# Antibody swaps against a bacterial HMA domain-containing protein

Target sequence: MEKNILKFKTSINCGGCIAKVTPYLDSVKGITKWEVDTTDKNKVLSVISDEVVESDIVNAVQQAGFKIEKIN

Starting antibody Fv, numbered sequentially along each chain: VH: QVQLVQSGAEVRKPGASVKVSCKASGDGFAKYYMSWVRQAPGQGLEWMGGIVAMYDLANYAQAFQGRVTITANESTSTAYMELSSLRSEDTAIYYCARSELRGAEFDYWGAGTLVTVSS VL: DIQMTQSPSTLSASIGDRVTITCRASEGISDKLAWYQQKPGKAPKLLIYKASTLQSGAPSRFSGSGSGTDFTLTISSLQPDDFATYYCQQKIVLTVTFGGGTKLEIK

A model of the two together, with the target as the first chain:
């Protein structure tokens, strides 16, 4: 499978928020790497994946208690 | 070759708390999703919550939010479930169950711990 | 939370019958569904995972099918050991829901 880069606007705004969302994102099969830029005004979550995982990413971030919206 | 060994039966009065333990054999305890599932007499299975010990973060079913606390001790490979403000309808068998973090299925189950709540 | 609606709640059948149990998710869950068998006084036992993969050691007369929202457990030829209660279960990310169960009784 080819790798895909997905980007999302989120409300993940601090190190504690990253810690809270981590186990949820780590449970998504197909994610090879992810990071959140909490210094960006949109708190962008970037995800590299080798599977179609967009809905799983949205569910994971929402289950962790944060807002999320795809931007690409 | 994984065994989940649960603590023994408990009897409690209404209003009390109970804490049940689940010790896992084998390696890798910290990486697995350890869940608690209860079953009242004659009723179905009800997921209460789960924990991944390496993150020390628990996730709870809405119905149990605020009454249940799930914790884990990595050094003893043991998960715990504490249920507070007990009522008679909390009488049930409480199972621990293991899934891989990225898997949906519970491949190993404890034998269950009977908790009886009576006056 | 995603609701899992299981039907029927009780099913009476004879040895040798083909038995079908259904499970419906309130939202798409892809193939993230498992089936369990439970006998009285025992913990549930995994039969099928990823909707259709038979667990090691489970009898080949059990099969699962479906994806998305609609799932089916089939027993091709019912045996005496198969009288039990069956549960479906989903896990999306870290949240888990069981179906209400199907009690399979001898006719």
């Amino acid at each position: 499978m080819e790798k895909n880069i997905l980007k999302f606007k989120t409300s993940i705004n601090c190190g504690g928020c990253i810690a809270k969302v981590t186990p949820y994102l780590d449970s998504v099969k197909g994610i090879t790497k992810w990071e959140v830029d909490t210094t960006d005004k949109n708190k962008v979550l970037s995800v590299i994946s080798d599977e179609v995982v967009e809905s799983d990413i949205v569910n994971a971030v929402q289950q962790a208690g944060f807002k999320i919206e795809k931007i690409n | 070759q994984v065994q989940l060994v649960q603590s023994g039966a408990e009897v409690r009065k209404p209003g009390a708390s109970v804490k049940v333990s689940c010790k896992a054999s084998g390696d890798g305890f910290a990486k697995y999703y350890m869940s608690w599932v209860r079953q009242a007499p004659g009723q179905g299975l009800e997921w209460m919550g789960g924990i991944v010990a390496m993150y020390d973060l628990a996730n709870y079913a809405q119905a149990f939010q605020g009454r249940v606390t799930i914790t884990a001790n990595e050094s003893t490979s043991t998960a715990y479930m504490e249920l507070s403000s007990l009522r008679s309808e909390d009488t049930a068998i409480y199972y621990c169950a293991r899934s891989e973090l990225r898997g949906a299925e519970f491949d190993y189950w404890g034998a269950g711990t009977l908790v009886t709540v009576s006056s | 939370d995603i609701q899992m609606t299981q039907s029927p709640s009780t099913l009476s059948a004879s040895i040798g019958d083909r038995v079908t149990i259904t499970c419906r998710a309130s939202e798409g869950i892809s193939d993230k569904l498992a089936w369990y068998q439970q006998k009285p006084g025992k913990a549930p036992k995994l039969l099928i995972y990823k909707a259709s993969t038979l667990q090691s050691g489970a009898p080949s007369r059990f099969s699962g099918s479906g994806s998305g929202t609609d799932f089916t457990l089939t027993i091709s030829s019912l045996q005496p050991d198969d009288f039990a209660t069956y549960y479906c279960q989903q896990k999306i990310v870290l949240t888990v829901t069981f179906g209400g169960g199907t009690k399979l009784e001898i006719k």

All structures and effects on binding here are computed, not measured, and rest on how a structure prediction model judges the interface.

## VH CDR-H2 and VL CDR-L3

Round 1 swaps Y to S at VH position 55 and T to I at VL position 95. The tyrosine lies against target T22, P23 and D26 and hydrogen-bonds to D26; the threonine hydrogen-bonds to target Q63. How does this pair rate for predicted binding?

Result: Harmful, most likely, so the starting design stays. The variant cannot be placed reliably. Serine may be too short to replace the ring, though neither swap is tested alone.

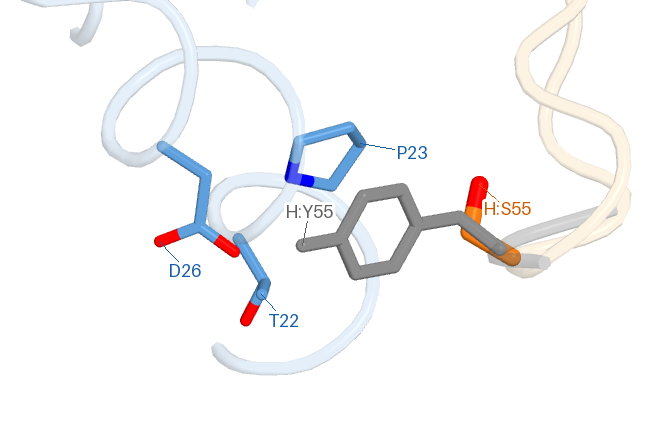
Y to S at VH position 55 beside target T22, P23 and D26, with the old side chain gray, the new one orange and target residues blue. The close-ups each come from a single predicted structure, whose polar contacts are dashed; the description keeps to bonds found in a majority of the models.

Round 2 swaps Y to N at position 55, L to E at 57 and N to H at 59, all in VH. Alongside the tyrosine's contacts, the leucine touches target K20 and P23, and the original asparagine hydrogen-bonds to target Y24. How would you characterise the effect?

Result: Unfavourable: predicted binding suffers. No dependable pose emerges. Polar replacements plausibly strip nonpolar cover from target P23.

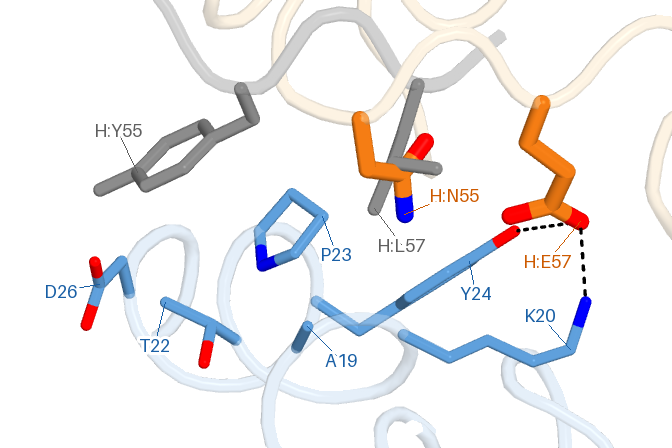
Y to N at VH position 55 and L to E at 57, near target K20, P23 and D26.

Round 3 swaps L to S at VH position 57 and I to F at VL position 92. The leucine meets target K20 and P23; the isoleucine rests on target N59, its backbone hydrogen-bonding to target Q63. Does this sacrifice binding strength?

Result: Yes, predicted strength is sacrificed. The new contacts are uncertain, but serine could leave a gap, or phenylalanine could crowd the helix.

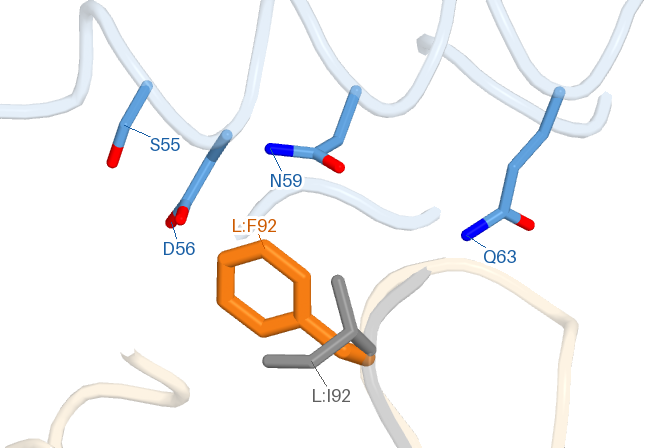
I to F at VL position 92, near target D56, N59 and Q63.

Round 4 swaps G to A at VH position 103 and T to I at VL position 95. The glycine has no stable target contact; the threonine hydrogen-bonds to target Q63. True or false: this variant is predicted to bind less tightly than the best design so far.

Result: False; it is predicted to bind more tightly, and both swaps carry forward. VL I95 packs against target Q63 instead of hydrogen-bonding to it. VH A103 gains no steady contact but may stiffen its loop. Either swap could be responsible, and the gain makes VH S55 the likelier culprit in round 1.

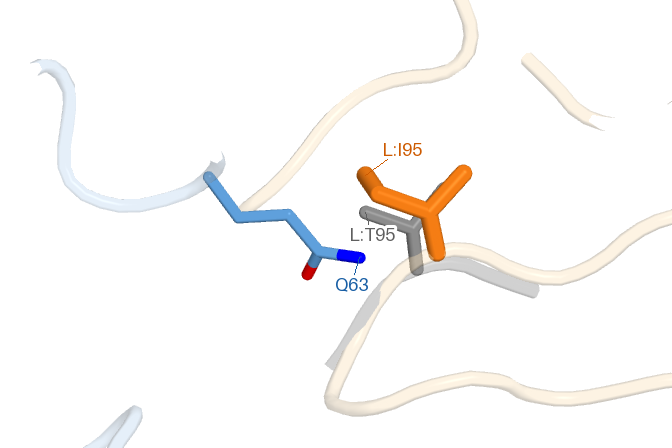
T to I at VL position 95, beside target Q63.

## Side chains facing the target helices

Round 5 swaps Y to R at VH position 55, K to R at VL position 32 and L to K at VL position 94. The tyrosine contacts target P23 and D26, the lysine pairs with target D56, and the leucine touches target Y24 while its backbone bonds to Q63. How does this set rate?

Result: Very harmful to predicted binding, most likely, and the swaps are dropped. The arrangement is unresolved. One possible cost is burying a charge where leucine meets the ring of target Y24.

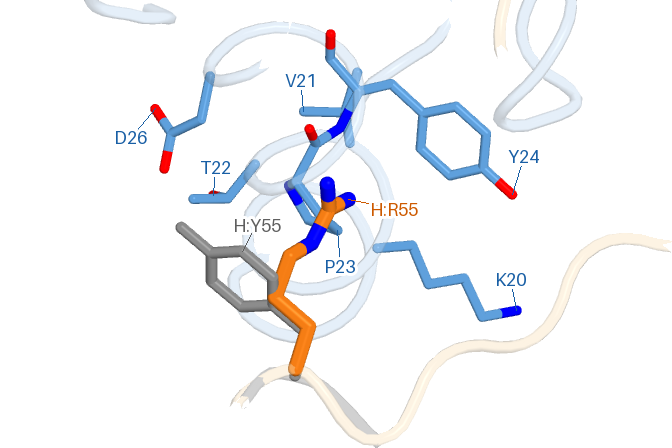
Y to R at VH position 55, overlaid on the earlier design's pose, near target P23 and D26.

Round 6 swaps N to F at VH position 59, R to Y at VH position 102 and V to N at VL position 93. The asparagine hydrogen-bonds to target Y24 and the arginine to the backbone of target D26. The valine nestles among target Y24, N59, A60 and Q63. How would you describe the effect?

Result: Strongly unfavourable: modelled binding suffers greatly. There is no trustworthy pose, but lost hydrogen bonds and a polar amide in the valine's snug site are both plausible causes.

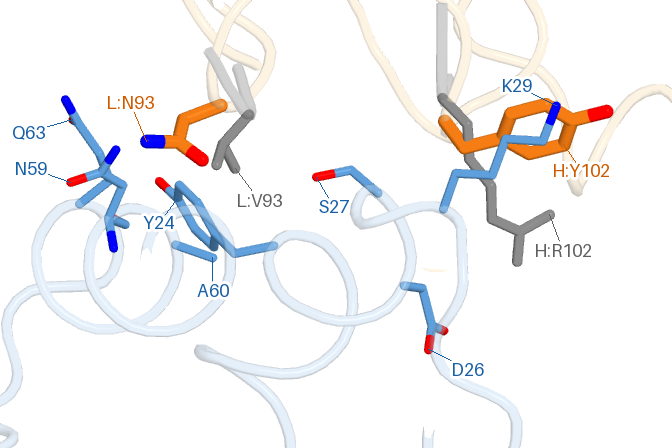
V to N at VL position 93 and R to Y at VH position 102, near target Y24, D26, A60 and Q63.

Round 7 swaps N to R at VH position 59 and I to L at VL position 92. The asparagine bonds to target Y24; the isoleucine contacts target N59 and Q63. Is binding strength sacrificed?

Result: Yes, predicted strength falls sharply, and the model settles on no clear placement. Arginine may be too long for the site, or leucine's different branching may disturb CDR-L3.

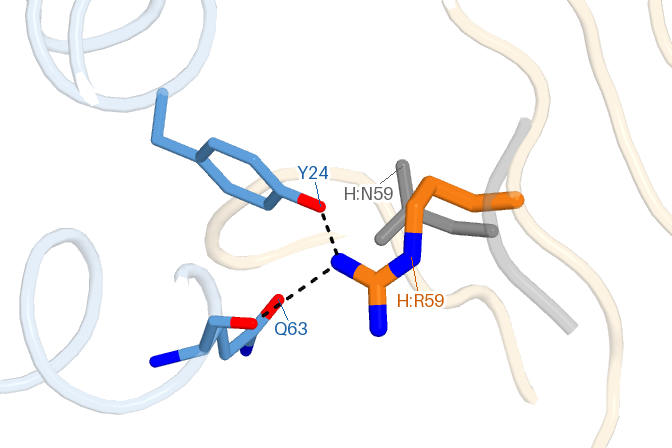
N to R at VH position 59, near target Y24 and Q63.

Round 8 swaps L to V at VH position 101, I to P at VL position 92 and L to N at VL position 94. The VH leucine lies against target D26 and S27. The VL residues touch target N59 and Y24 respectively, and both bond to target Q63 through their backbones. True or false: predicted binding is weaker than for the best design so far.

Result: True, it is predicted to be far weaker. Contacts cannot be assigned. Proline restricts the backbone and lacks an amide hydrogen, so it may distort the loop, while the other swaps may reduce packing.

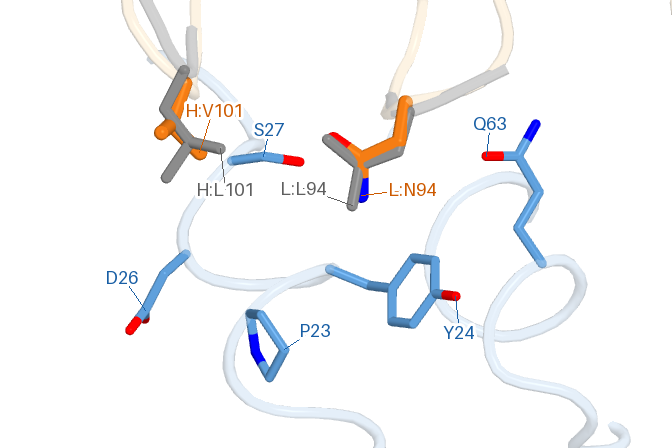
L to N at VL position 94 and L to V at VH position 101, near target Y24, D26, S27 and Q63.

Round 9 swaps Y to K at VH position 55 and L to V at VH position 57. Both old residues touch target P23; the tyrosine also bonds to target D26, and the leucine meets target Y24. How do these swaps rate?

Result: Most likely very harmful to computed binding, so the round 4 design stays. The pose is uncertain. As in round 2, poorer coverage of target P23 is a reasonable inference.

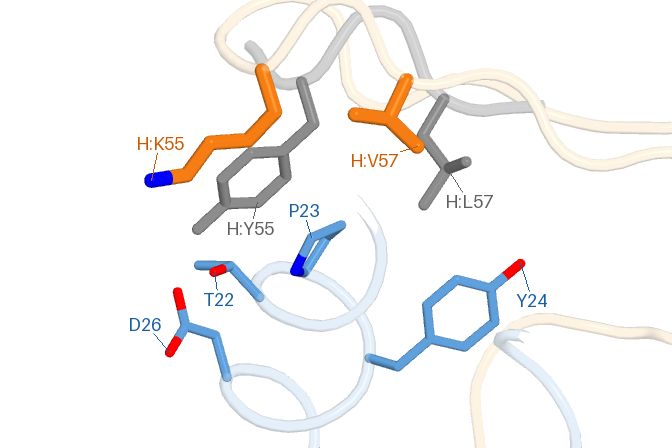
Y to K at VH position 55 and L to V at 57, near target P23, Y24 and D26.

## In and around the contact loops

Round 10 swaps Y to F at VH position 33, which makes no lasting contact with the target. How would you characterise the effect?

Result: Favourable: predicted binding improves, and the swap is kept. VH F33 makes no lasting contact either, so contacts do not explain the gain. Removing the hydroxyl might help neighbouring loops pack together.

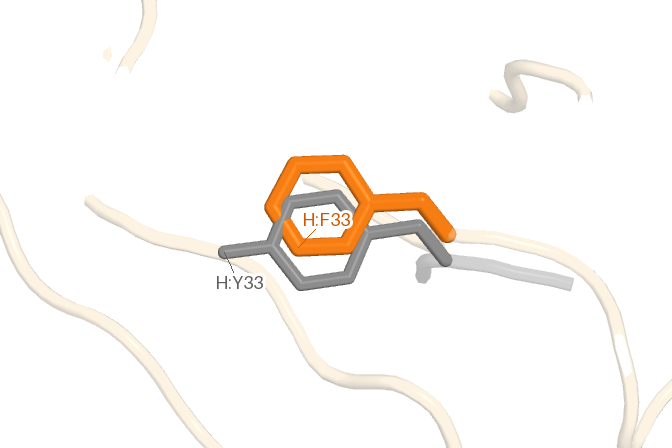
Y to F at VH position 33, with no target residue close enough to draw.

Round 11 swaps F to Y at position 33, V to I at 52 and A to S at 104, all in VH. None of the old residues touches the target consistently. Does this cost binding strength?

Result: No, predicted strength is roughly preserved, but the set is not adopted. VH I52 grazes target P23 and S27. Since the set undoes round 10, the other swaps may be offsetting that loss.

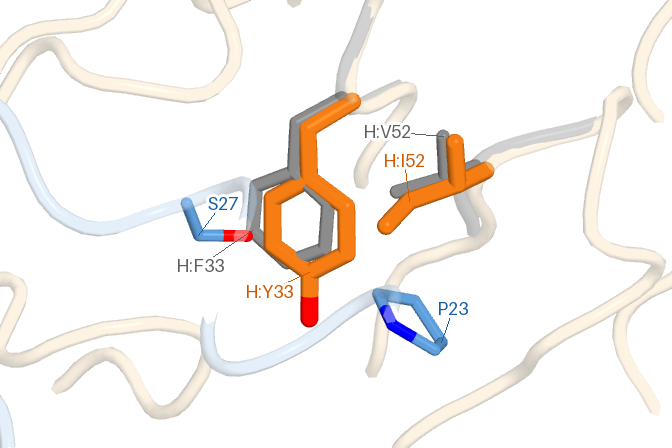
V to I at VH position 52 and F to Y at 33, with target P23 and S27.

Round 12 swaps V to I at VL position 96, which has no regular target contact. True or false: the variant is expected to bind less tightly than the best design so far.

Result: False; predicted binding is roughly equal, and valine stays. Isoleucine also finds no steady partner, suggesting that its extra carbon fits but adds little.

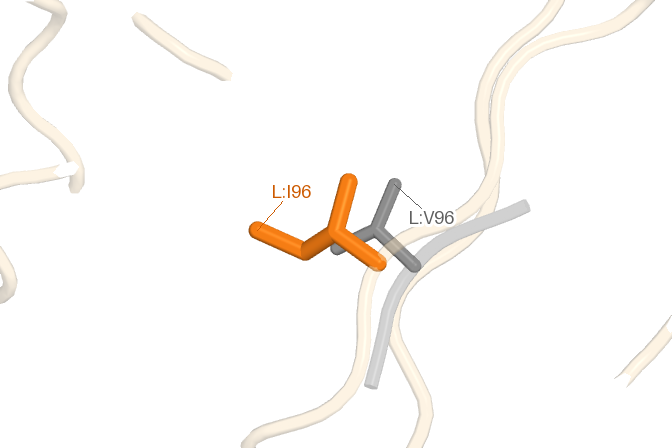
V to I at VL position 96, with no target residue near enough to show.

## Around target D26 and D56

Round 13 swaps Y to R at VH position 55, L to M at VH position 101 and I to K at VL position 95. The tyrosine contacts target P23 and D26, the leucine target D26 and S27, and the isoleucine target Q63. How does this combination rate for predicted binding?

Result: Harmful, most likely, and it is set aside. VH R55 touches target P23 and forms a salt bridge with D26, while VH M101 touches only target S27. VL K95 still meets target Q63, which gains a hydrogen bond from VH N59. The new polar contacts apparently fail to repay the lost packing on target D26.

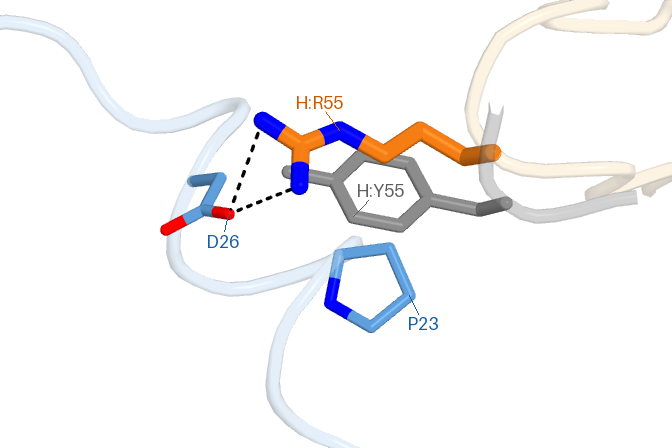
Y to R at VH position 55, beside target P23 and D26.

Round 14 swaps S to T at VH position 99, I to N at VL position 29 and K to R at VL position 32. Only the lysine has a steady contact, a salt bridge with target D56. How would you describe the effect?

Result: Favourable: modelled binding improves, and all three swaps carry forward. VL R32 keeps the salt bridge, the other two remain without steady contacts, and VH Y55 regains contact with target T22. Arginine's broad charged group may suit aspartate better, but no swap is isolated.

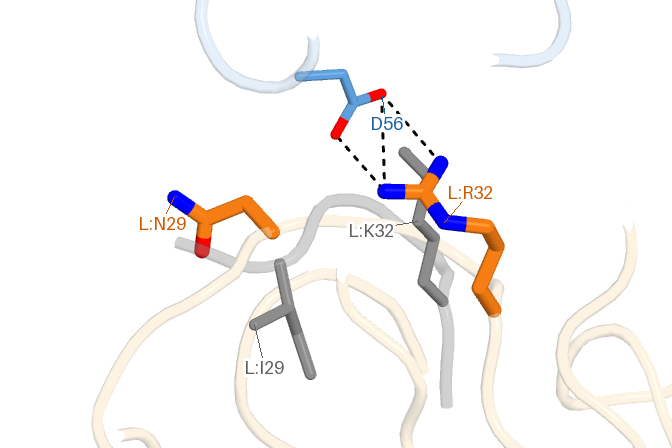
K to R at VL position 32 and I to N at 29, with target D56.

Round 15 swaps R to K at VH position 102 and I to E at VL position 95. The arginine bonds to the backbone of target D26 and touches S27; the isoleucine rests on target Q63. Does this give up binding strength?

Result: No, predicted strength is about the same, though neither swap is kept. VH K102 retains target S27 but loses the hydrogen bond, VL E95 still meets target Q63, and VH Y55 loses target T22. The contacts do not explain why these losses cost so little.

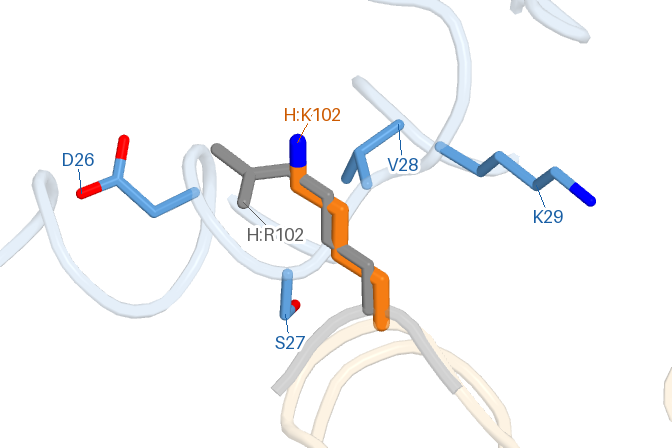
R to K at VH position 102, near target D26, S27, V28 and K29.

## Around target Y24 and S27

Round 16 swaps N to R at VH position 59, L to F at VH position 101 and V to Q at VL position 93. The asparagine bonds to target Y24, the leucine covers target D26 and S27, and the valine sits among target Y24, N59, A60 and Q63. True or false: predicted binding is looser than for the best design so far.

Result: True, it is predicted to be much looser, with no reliable docking. Every replacement is larger, so crowding is plausible.

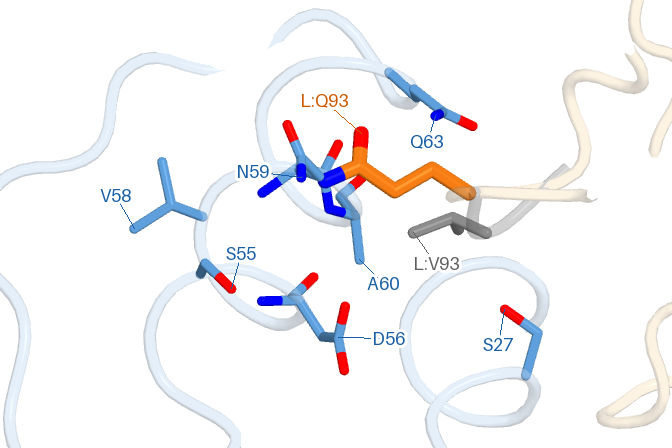
V to Q at VL position 93, overlaid on the earlier design's pose, near target N59, A60 and Q63.

Round 17 swaps Y to K at VH position 32, V to I at VH position 52 and S to A at VL position 30. None of the old residues holds a stable target contact. How does this set rate for predicted binding?

Result: Beneficial, most likely, and all three are kept. VH I52 brushes target P23 and S27, and VL A30 just reaches target V53. These light contacts may help fill out the interface, though the credit cannot be divided.

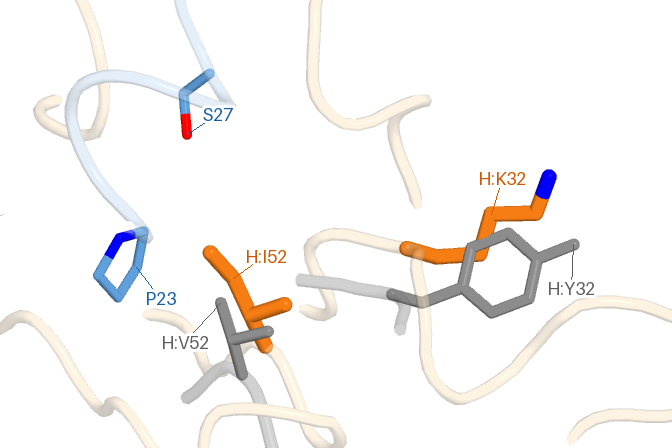
V to I at VH position 52 and Y to K at 32, with target P23 and S27.

## The whole interface

The best design overall combines rounds 4, 10, 14 and 17. Its interface is modelled with confidence, and its predicted binding is far better than that of the starting design.

Final sequence: VH: QVQLVQSGAEVRKPGASVKVSCKASGDGFAKKFMSWVRQAPGQGLEWMGGIIAMYDLANYAQAFQGRVTITANESTSTAYMELSSLRSEDTAIYYCARTELRAAEFDYWGAGTLVTVSS VL: DIQMTQSPSTLSASIGDRVTITCRASEGNADRLAWYQQKPGKAPKLLIYKASTLQSGAPSRFSGSGSGTDFTLTISSLQPDDFATYYCQQKIVLIVTFGGGTKLEIK

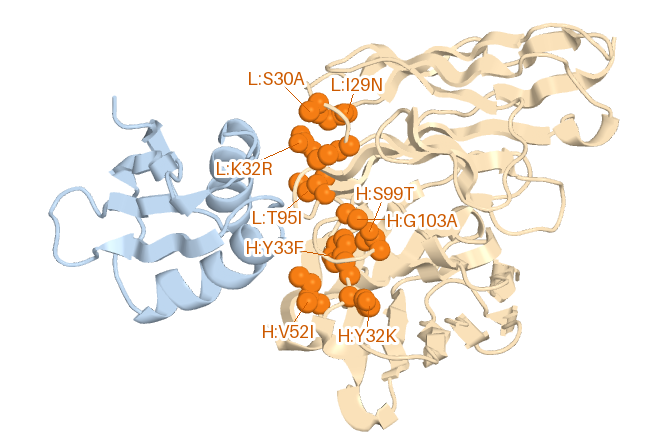
The final complex, with the target pale blue, the binder pale orange and side chains that differ from the start as orange spheres.

In VH, the predictions favour Y55 and L57 covering target P23, with the tyrosine also hydrogen-bonding to target D26. They favour a compact polar VH N59 bonding to target Y24, and a nonpolar VH L101 against target D26 and S27. VH R102 bonds to the backbone of target D26 and I31, although lysine is tolerated in a paired swap.

In VL, they favour nonpolar I92, V93 and L94, with the small valine tucked among target Y24, N59, A60 and Q63 and its neighbours' backbones bonding to Q63. A positive side chain at VL position 32 complements target D56, while VL position 95 appears more permissive.

The predictions argue against removing the ring at VH position 55, enlarging VH position 59, or putting proline or polar residues at VL positions 92 to 94, though each warning comes from combined swaps. They favour preserving this core and making mostly modest changes around it.